# Nanobody design against a bacterial DUF4258 domain-containing protein

Target sequence: MPLNIEIIGSLAAGDQIALKRHSIVRMRQRRISADEVKEALLSCRLIEDYPTDRPLPSGLVLGYTANDRVIHVVVAIDEDEPMLWVITVYEPTIDEWEEGFDRRRTV

Starting nanobody, numbered sequentially along the chain: QVQLQESGGGLVQAGGSLRLSCAASGNISSILEMGWYRQAPGKEREFVAGIEFGIIFYADSVKGRFTISRDNAKNTVYLQMNSLKPEDTAVYYCAAGTRNPFFDYWGQGTQVTVSS

In silico complex, binder last:
Amino acid sequence: MPLNIEIIGSLAAGDQIALKRHSIVRMRQRRISADEVKEALLSCRLIEDYPTDRPLPSGLVLGYTANDRVIHVVVAIDEDEPMLWVITVYEPTIDEWEEGFDRRRTV
Amino acid sequence: QVQLQESGGGLVQAGGSLRLSCAASGNISSILEMGWYRQAPGKEREFVAGIEFGIIFYADSVKGRFTISRDNAKNTVYLQMNSLKPEDTAVYYCAAGTRNPFFDYWGQGTQVTVSS
């Protein structure tokens, strides 16, 4: 099944968020706080879906912080625990993404 | 199921250069980042350089001397190491991060030895 945005928002609101070890390093390097990640996840939009990923289905979501910073979050969802896993987080660049940051540039 | 194969290590004199390569195979579409770590005897493994979503990061100790690059057609990442110092002596590991929340993939390592 495709990733459910409502489940992502619900898990984030309930503070059911876990960080992959590398995402903490990337957040520090990119100066993205845990609060900003939660803000983005609360009202995010799914822009890529990987429903057959193992061990957990995953996706790429686009969200905004309270200060209108745009970030992408790679997530995986464990519906059984439940838990929202943050795999990595970054600010998308116009070099890699079209304006609006929801579609990859070709070539 | 990602396999990483490193090459290019060896013995070099201080001030010299080496180029490491890491070729990825298997489920390469799941790879979000590739990079290099190193471990000297008696020390913990440390980050050297990485590429994630087109963005490059370096450890402070190698900035200006090492350059990471990626050939997407070959699914290969390179580490050009210039102005090598004896303190760069270590086993260098290629690593790939995927969407798997629980672990990353690692190569077997390649020895780099810098003699004074």
């Amino acid at each position: 099944m495709p990733l459910n945005i409502e489940i992502i928002g619900s898990l984030a609101a309930g503070d059911q968020i876990a960080l992959k070890r590398h995402s903490i390093v990337r957040m520090r390097q990119r100066r993205i706080s845990a609060d900003e990640v939660k803000e983005a996840l609360l009202s995010c939009r799914l822009i890529e879906d990987y429903p057959t990923d193992r061990p957990l289905p995953s996706g790429l979501v686009l969200g905004y912080t309270a200060n209108d910073r745009v970030i992408h979050v790679v997530v995986a969802i464990d519906e059984d625990e439940p838990m929202l896993w943050v795999i990595t987080v970054y600010e998308p660049t116009i070099d890699e993404w079209e304006e609006g940051f929801d579609r990859r540039r070709t070539v | 199921q990602v396999q990483l194969q490193e090459s290019g290590g060896g013995l070099v004199q201080a001030g010299g250069s080496l180029r490491l390569s890491c070729a990825a195979s298997g489920n390469i579409s799941s790879i979000l980042e590739m990079g290099w770590y190193r471990q000297a005897p008696g020390k913990e493994r440390e980050f050297v350089a990485g590429i994630e979503f087109g963005i490059i990061f370096y450890a402070d100790s190698v900035k200006g001397r090492f350059t990471i690059s990626r050939d997407n057609a070959k699914n290969t990442v390179y580490l050009q190491m210039n102005s090598l110092k004896p303190e760069d002596t270590a086993v260098y590991y290629c690593a790939a991060g995927t969407r798997n929340p629980f672990f990353d993939y690692w190569g077997q390592g390649t020895q780099v030895t810098v003699s004074s």

Everything said here about structures and binding comes from computational prediction, not from measurement.

1. The first round makes Phe53→Tyr in the binder's CDR2 and Arg99→Lys in CDR3, and scores far below the starting design, which remains the baseline. Phe53 lies against the target's Thr88 and Tyr90. Arg99 rests on the target's Tyr50, Ser58 and Val74, with a salt bridge to Asp53 and a hydrogen bond to Ser58. The variant cannot be placed reliably, so its contacts are unknown.

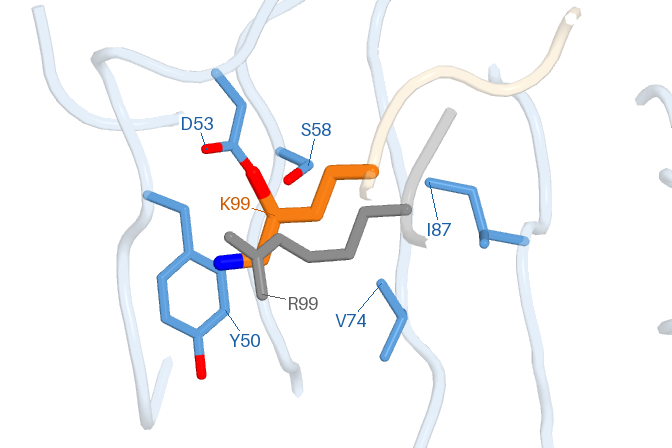
Arg99→Lys beside Tyr50, Asp53, Ser58 and Val74, with the old side chain gray, the new one orange and target residues blue. In every panel, a dashed line is a polar contact in that particular model; the text goes by what most predictions agree on, which may be fewer bonds.

2. Glu33→Tyr in CDR1, with Arg99→Met, ranks far lower than the baseline. No dependable binding mode emerges. Both replacements are neutral, so neither Glu33's salt bridge to the target's Arg26 nor Arg99's to its Asp53 can survive.

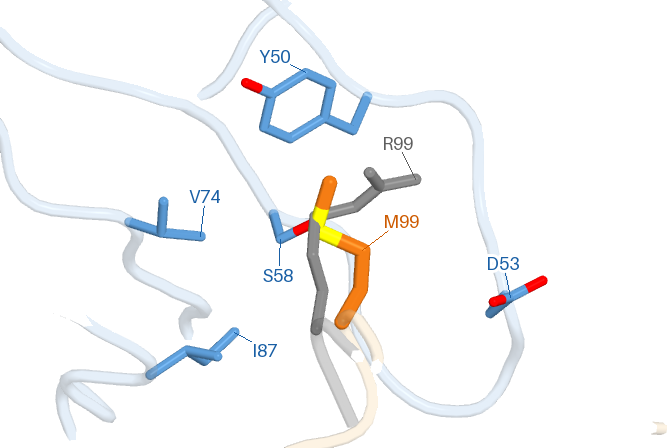
Arg99→Met with the target's Tyr50, Asp53, Ser58 and Val74.

3. Phe53→Ile accompanies Arg99→Lys, and the pair scores far below the baseline. The binder's position is again uncertain. Lysine is common to this round and the first, suggesting that positive charge alone cannot replace arginine's flat, hydrogen-bonding guanidinium group.

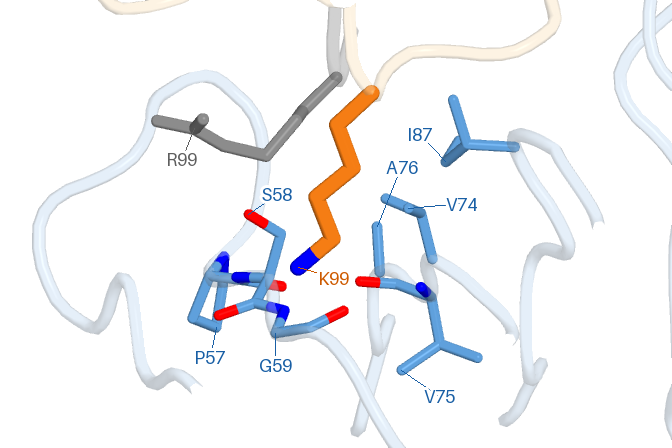
Arg99→Lys laid onto the earlier pose, near the target's Ser58, Val74 and Ile87.

4. With Leu32→Ile in CDR1 and Gly97→His in CDR3, the design ranks higher and becomes the baseline. Residue 32 moves from the target's Val74 to its Thr88. His97 lies against the target's His22, where glycine made no lasting contact, and the binder's Glu52 gains a hydrogen bond to that histidine. Filling unused space may help, though either change could be responsible.

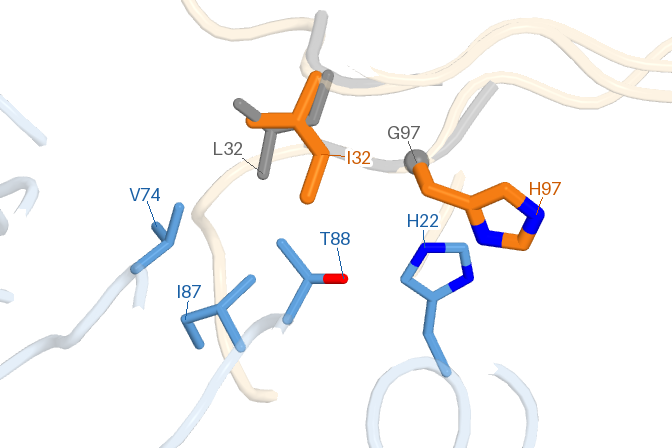
Leu32→Ile and Gly97→His with the target's His22, Val74 and Thr88.

5. Phe53→Val and Phe57→Glu, both in CDR2, score above the baseline and are carried forward. Val53 gives up the target's Val74, keeps Tyr90 and adds Glu96 and Trp97. Phe57 only leaned on the target's Arg26 and Arg30, whereas Glu57 forms salt bridges with both and touches Gln29, a plausibly better match for this basic patch. The binder's Tyr37 and Phe47 also reach Arg26, while Glu52 loses its bond to His22.

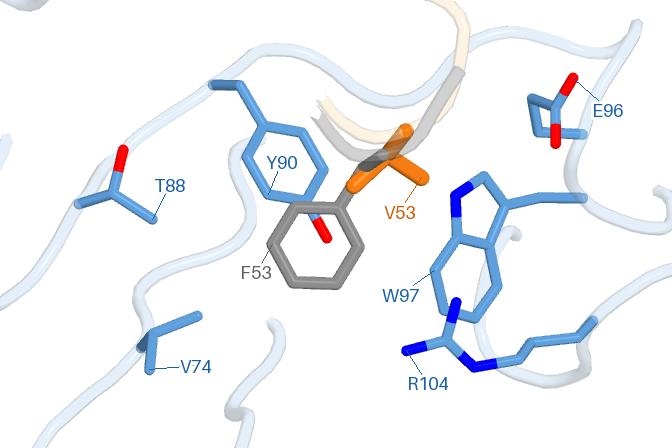
Phe53→Val among the target's Val74, Tyr90, Glu96 and Trp97.

6. Changing CDR3 by Thr98→Val and Arg99→Glu gives a score far below the baseline. The prediction settles on no clear complex. Thr98 bonds to the target's Lys20 through backbone atoms, which valine also has, so the likelier cause is an acid placed near the target's Asp53.

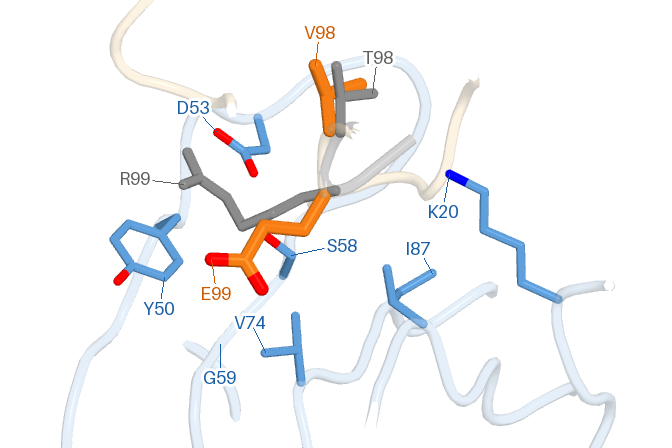
Arg99→Glu and Thr98→Val laid onto the earlier pose, with the target's Lys20, Tyr50 and Asp53.

7. The CDR3 pair Pro101→Asn and Phe102→Leu ranks far lower. No trustworthy placement results. In the baseline, these two rings cover a hydrophobic patch formed by the target's Pro55, Leu56, Ala76, Trp85 and Ile87. Asparagine is polar and less rigid than proline, and leucine offers less surface than phenylalanine, so both may fit poorly.

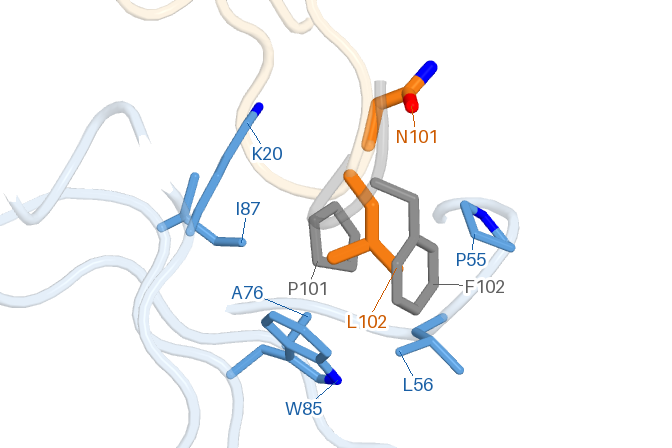
Pro101→Asn and Phe102→Leu laid onto the earlier pose, with the target's Pro55, Leu56, Trp85 and Ile87.

8. Val53→Lys with Gly54→Asn scores below the baseline. Lys53 still touches the target's Glu96 but leaves Tyr90 and Trp97, and brings its positive charge close to Arg104. Asn54 gains packing and a backbone hydrogen bond with Glu96, which glycine only grazed, while the binder's Tyr37 loses its bond to Arg26. Repulsion and lost aromatic contact probably outweigh the gains.

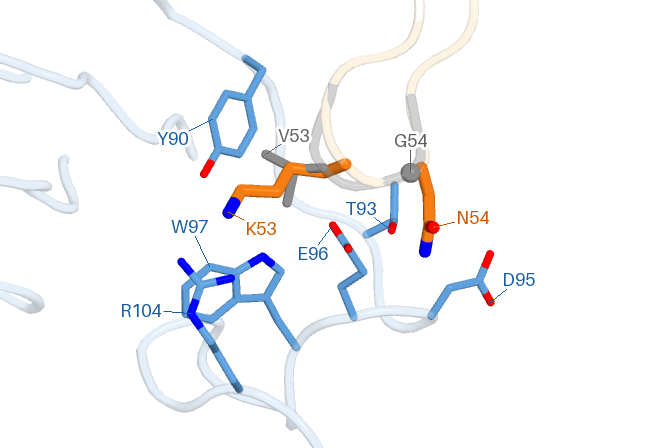
Val53→Lys and Gly54→Asn with the target's Tyr90, Glu96, Trp97 and Arg104.

9. This round combines Glu52→Asn in CDR2 with Asp104→Trp in CDR3, and ranks far lower. Glu52 forms a salt bridge with the target's Arg30 and a hydrogen bond with Thr88, but Asn52 hardly reaches either. Trp104 trades a salt bridge with the target's Lys20 for contact with His22, and the binder's Thr98 also lets go of Lys20. Glu33 picks up Arg30, apparently too little to compensate.

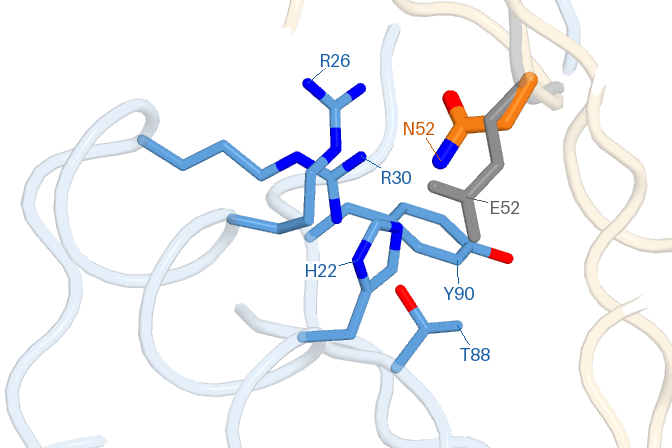
Glu52→Asn with the target's Arg30, Thr88 and Tyr90.

10. Asn100→Gln and Pro101→Leu leave the design scoring far below the baseline. Asn100 makes a backbone hydrogen bond to the target's Lys20 and rests on Pro55, whereas Gln100 only brushes Lys20 and Arg54. Leu101 keeps the target's Pro55 and Trp85 but loses Ala76 and Ile87. The binder's Arg99 and Phe102 shed contacts too, suggesting that the loop seats less well.

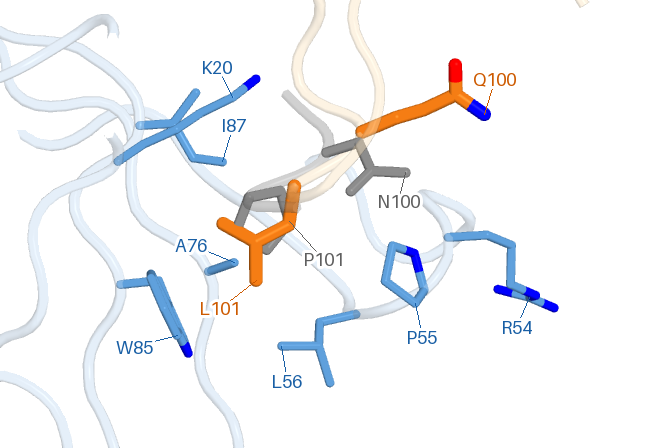
Pro101→Leu and Asn100→Gln with the target's Lys20, Pro55, Ala76, Trp85 and Ile87.

11. A variant with Val53→Leu and Arg99→Asn ranks far lower. Asn99 hydrogen-bonds to the target's Asp53 and Ser58, but it has no charge and no longer reaches Tyr50 or Val74. Leu53 retains only the target's Tyr90. Hydrogen bonding alone seems insufficient at position 99, though both positions lose contacts.

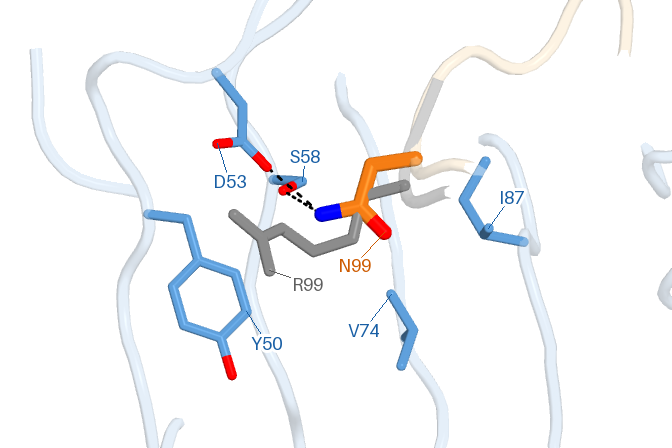
Arg99→Asn with the target's Tyr50, Asp53, Ser58 and Val74.

12. Ile32→Leu, restoring the starting residue, and Arg99→Tyr together score below the baseline. Residue 32 stays on the target's Thr88. Tyr99 keeps Tyr50 and Val74 and adds Arg54, but loses the salt bridge and the Ser58 bond. The binder's Ser29 now bonds to the target's Asp53 and Arg54, while Val53 slips off Glu96 and Trp97. The ring seems to replace arginine's packing but not its polar role.

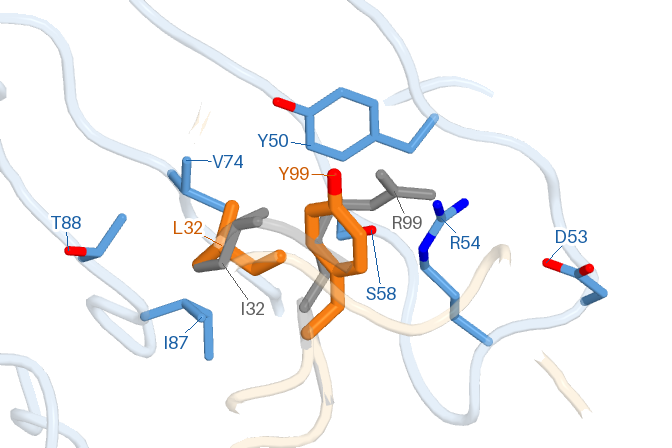
Arg99→Tyr and Ile32→Leu with the target's Tyr50, Asp53, Arg54, Val74 and Thr88.

13. Ile32→Thr, paired with Phe103→Ile in CDR3, ranks higher, and both changes enter the baseline. Thr32 keeps the contact with the target's Thr88 using a smaller, more polar side chain. Ile103 makes a backbone hydrogen bond to the target's Lys20, which Phe103 scarcely met, and the binder's Glu52 gains contact with Tyr90. The loop may sit better, but the two effects cannot be separated.

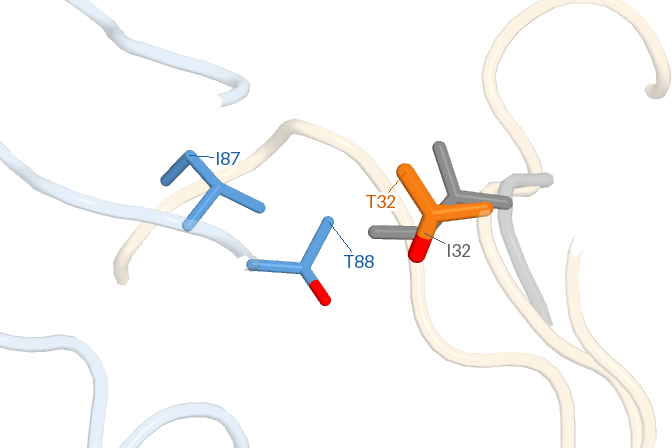
Ile32→Thr beside the target's Ile87 and Thr88.

14. The score for Arg99→Asn with Asp104→Leu falls far below the baseline. The binding geometry is unresolved. The changes remove the charges that pair CDR3 with the target's Asp53 and Lys20, a plausible cause.

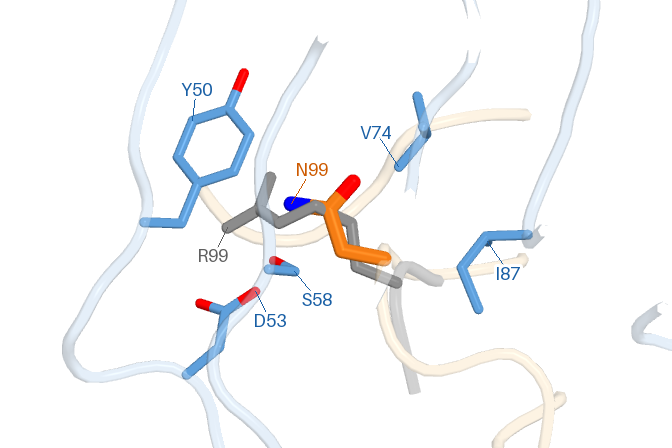
Arg99→Asn laid onto the earlier pose, with the target's Tyr50, Asp53 and Ser58.

15. Gly54→Phe plus Arg99→Val ranks far lower. Phe54 adds packing against the target's Glu96 and Arg104. Val99 touches Tyr50 and Arg54, but gives up Asp53, Ser58 and Val74, and the binder's Thr32 leaves Thr88. Extra surface in CDR2 does not appear to repay these losses.

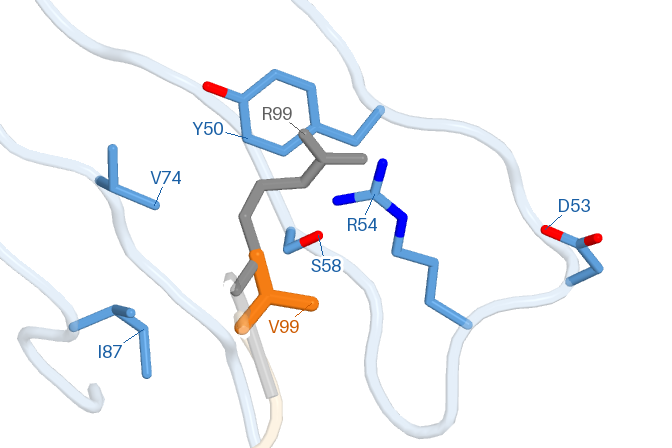
Arg99→Val with the target's Tyr50, Asp53, Arg54 and Ser58.

16. Two conservative changes, Glu52→Asp and Ile103→Leu, score below the baseline. Leu103 preserves the backbone bond to the target's Lys20. Asp52 holds the salt bridge to Arg30 but loses Thr88 and Tyr90, and the binder's Thr32 and Glu33 lose packing as well. Glutamate's extra length probably lets it serve both Arg30 and Thr88.

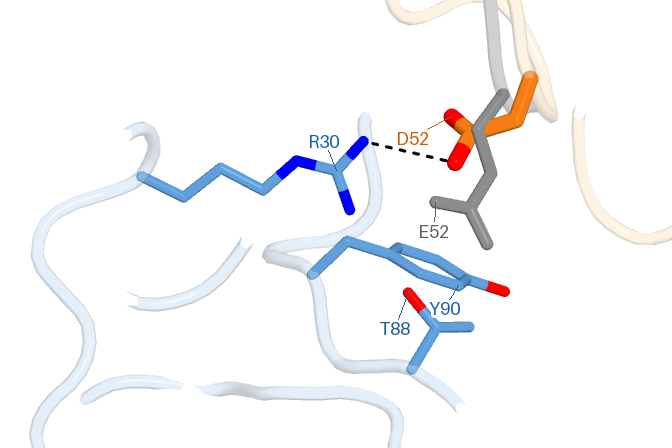
Glu52→Asp with the target's Arg30, Thr88 and Tyr90.

17. With Thr32→Tyr and Arg99→Val, the design ranks far lower. Tyr32 lies against the target's Ile87 and Thr88 and hydrogen-bonds to the Ile87 backbone. Val99 contacts only Ser58, and the binder's Glu33, Glu52 and Val53 each lose some packing. The missing arginine is the likely cause, leaving tyrosine's own effect unclear.

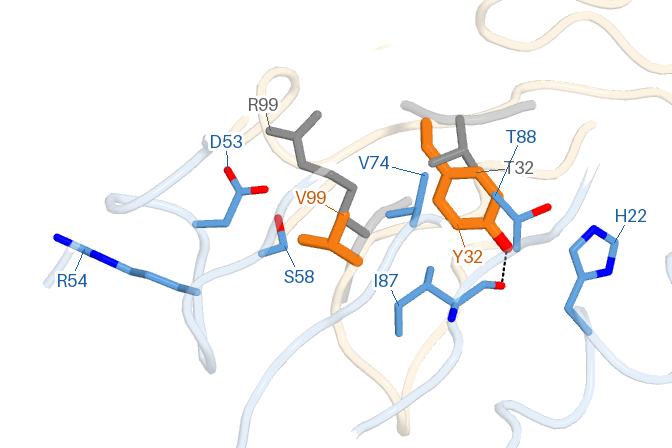
Arg99→Val and Thr32→Tyr with the target's Asp53, Ser58, Ile87 and Thr88.

18. Ile55→Thr in CDR2 and Asp104→Phe score far below the baseline. The complex is too uncertain to read. Threonine offers the target's Tyr90 less nonpolar surface than Ile55 does, and phenylalanine cannot form Asp104's salt bridge with the target's Lys20.

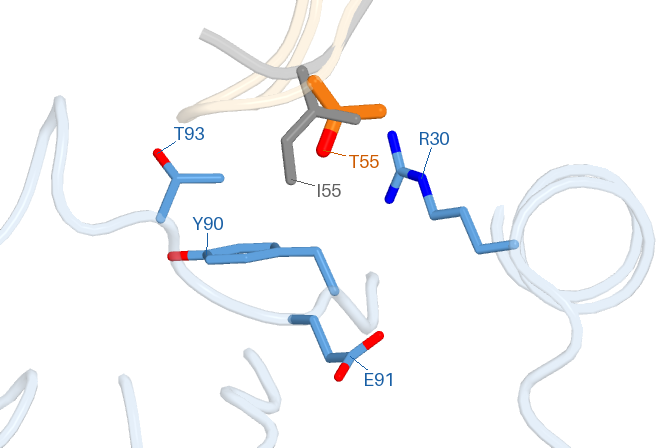
Ile55→Thr laid onto the earlier pose, near the target's Arg30, Tyr90 and Glu91.

The best design is that of round 13, which ranks far higher than the start and has a confidently predicted interface. Relative to the start, it carries Leu32→Thr, Phe53→Val, Phe57→Glu, Gly97→His and Phe103→Ile.

Final sequence: QVQLQESGGGLVQAGGSLRLSCAASGNISSITEMGWYRQAPGKEREFVAGIEVGIIEYADSVKGRFTISRDNAKNTVYLQMNSLKPEDTAVYYCAAHTRNPFIDYWGQGTQVTVSS

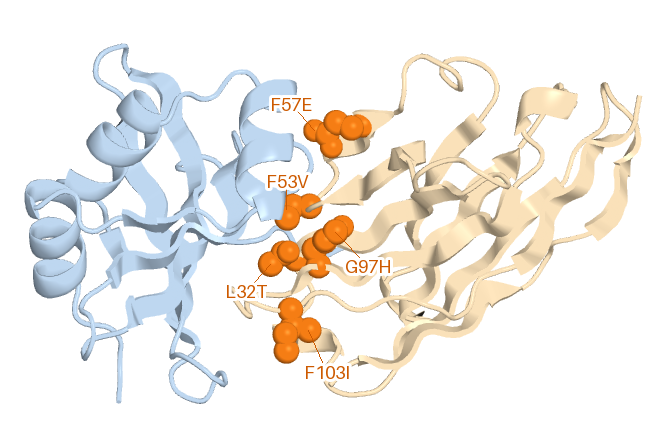
The final complex, target pale blue and binder pale orange, with side chains that differ from the start as orange spheres.

Because every round makes two changes, preferences at single positions are inferences. In CDR3, the predictions favor keeping Arg99, which combines reach, charge and hydrogen bonding at the target's Tyr50, Asp53, Ser58 and Val74. Every variant replacing it ranks lower. They also favor Pro101 and Phe102 on the hydrophobic patch around the target's Pro55 and Trp85, and His97 against its His22. The target's Lys20 is best served by backbone bonds from binder residues 98, 100 and 103 and a salt bridge from Asp104.

In CDR1 and CDR2, the predictions favor glutamates at 33, 52 and 57 facing the target's Arg26 and Arg30, with Glu52 long enough to reach Thr88. Compact Thr32 suits the target's Thr88, and the branched, nonpolar Val53 and Ile55 suit its Tyr90. They disfavor positive charge near the target's Arg104, loosening the CDR3 turn, and trading a salt bridge for hydrophobic bulk.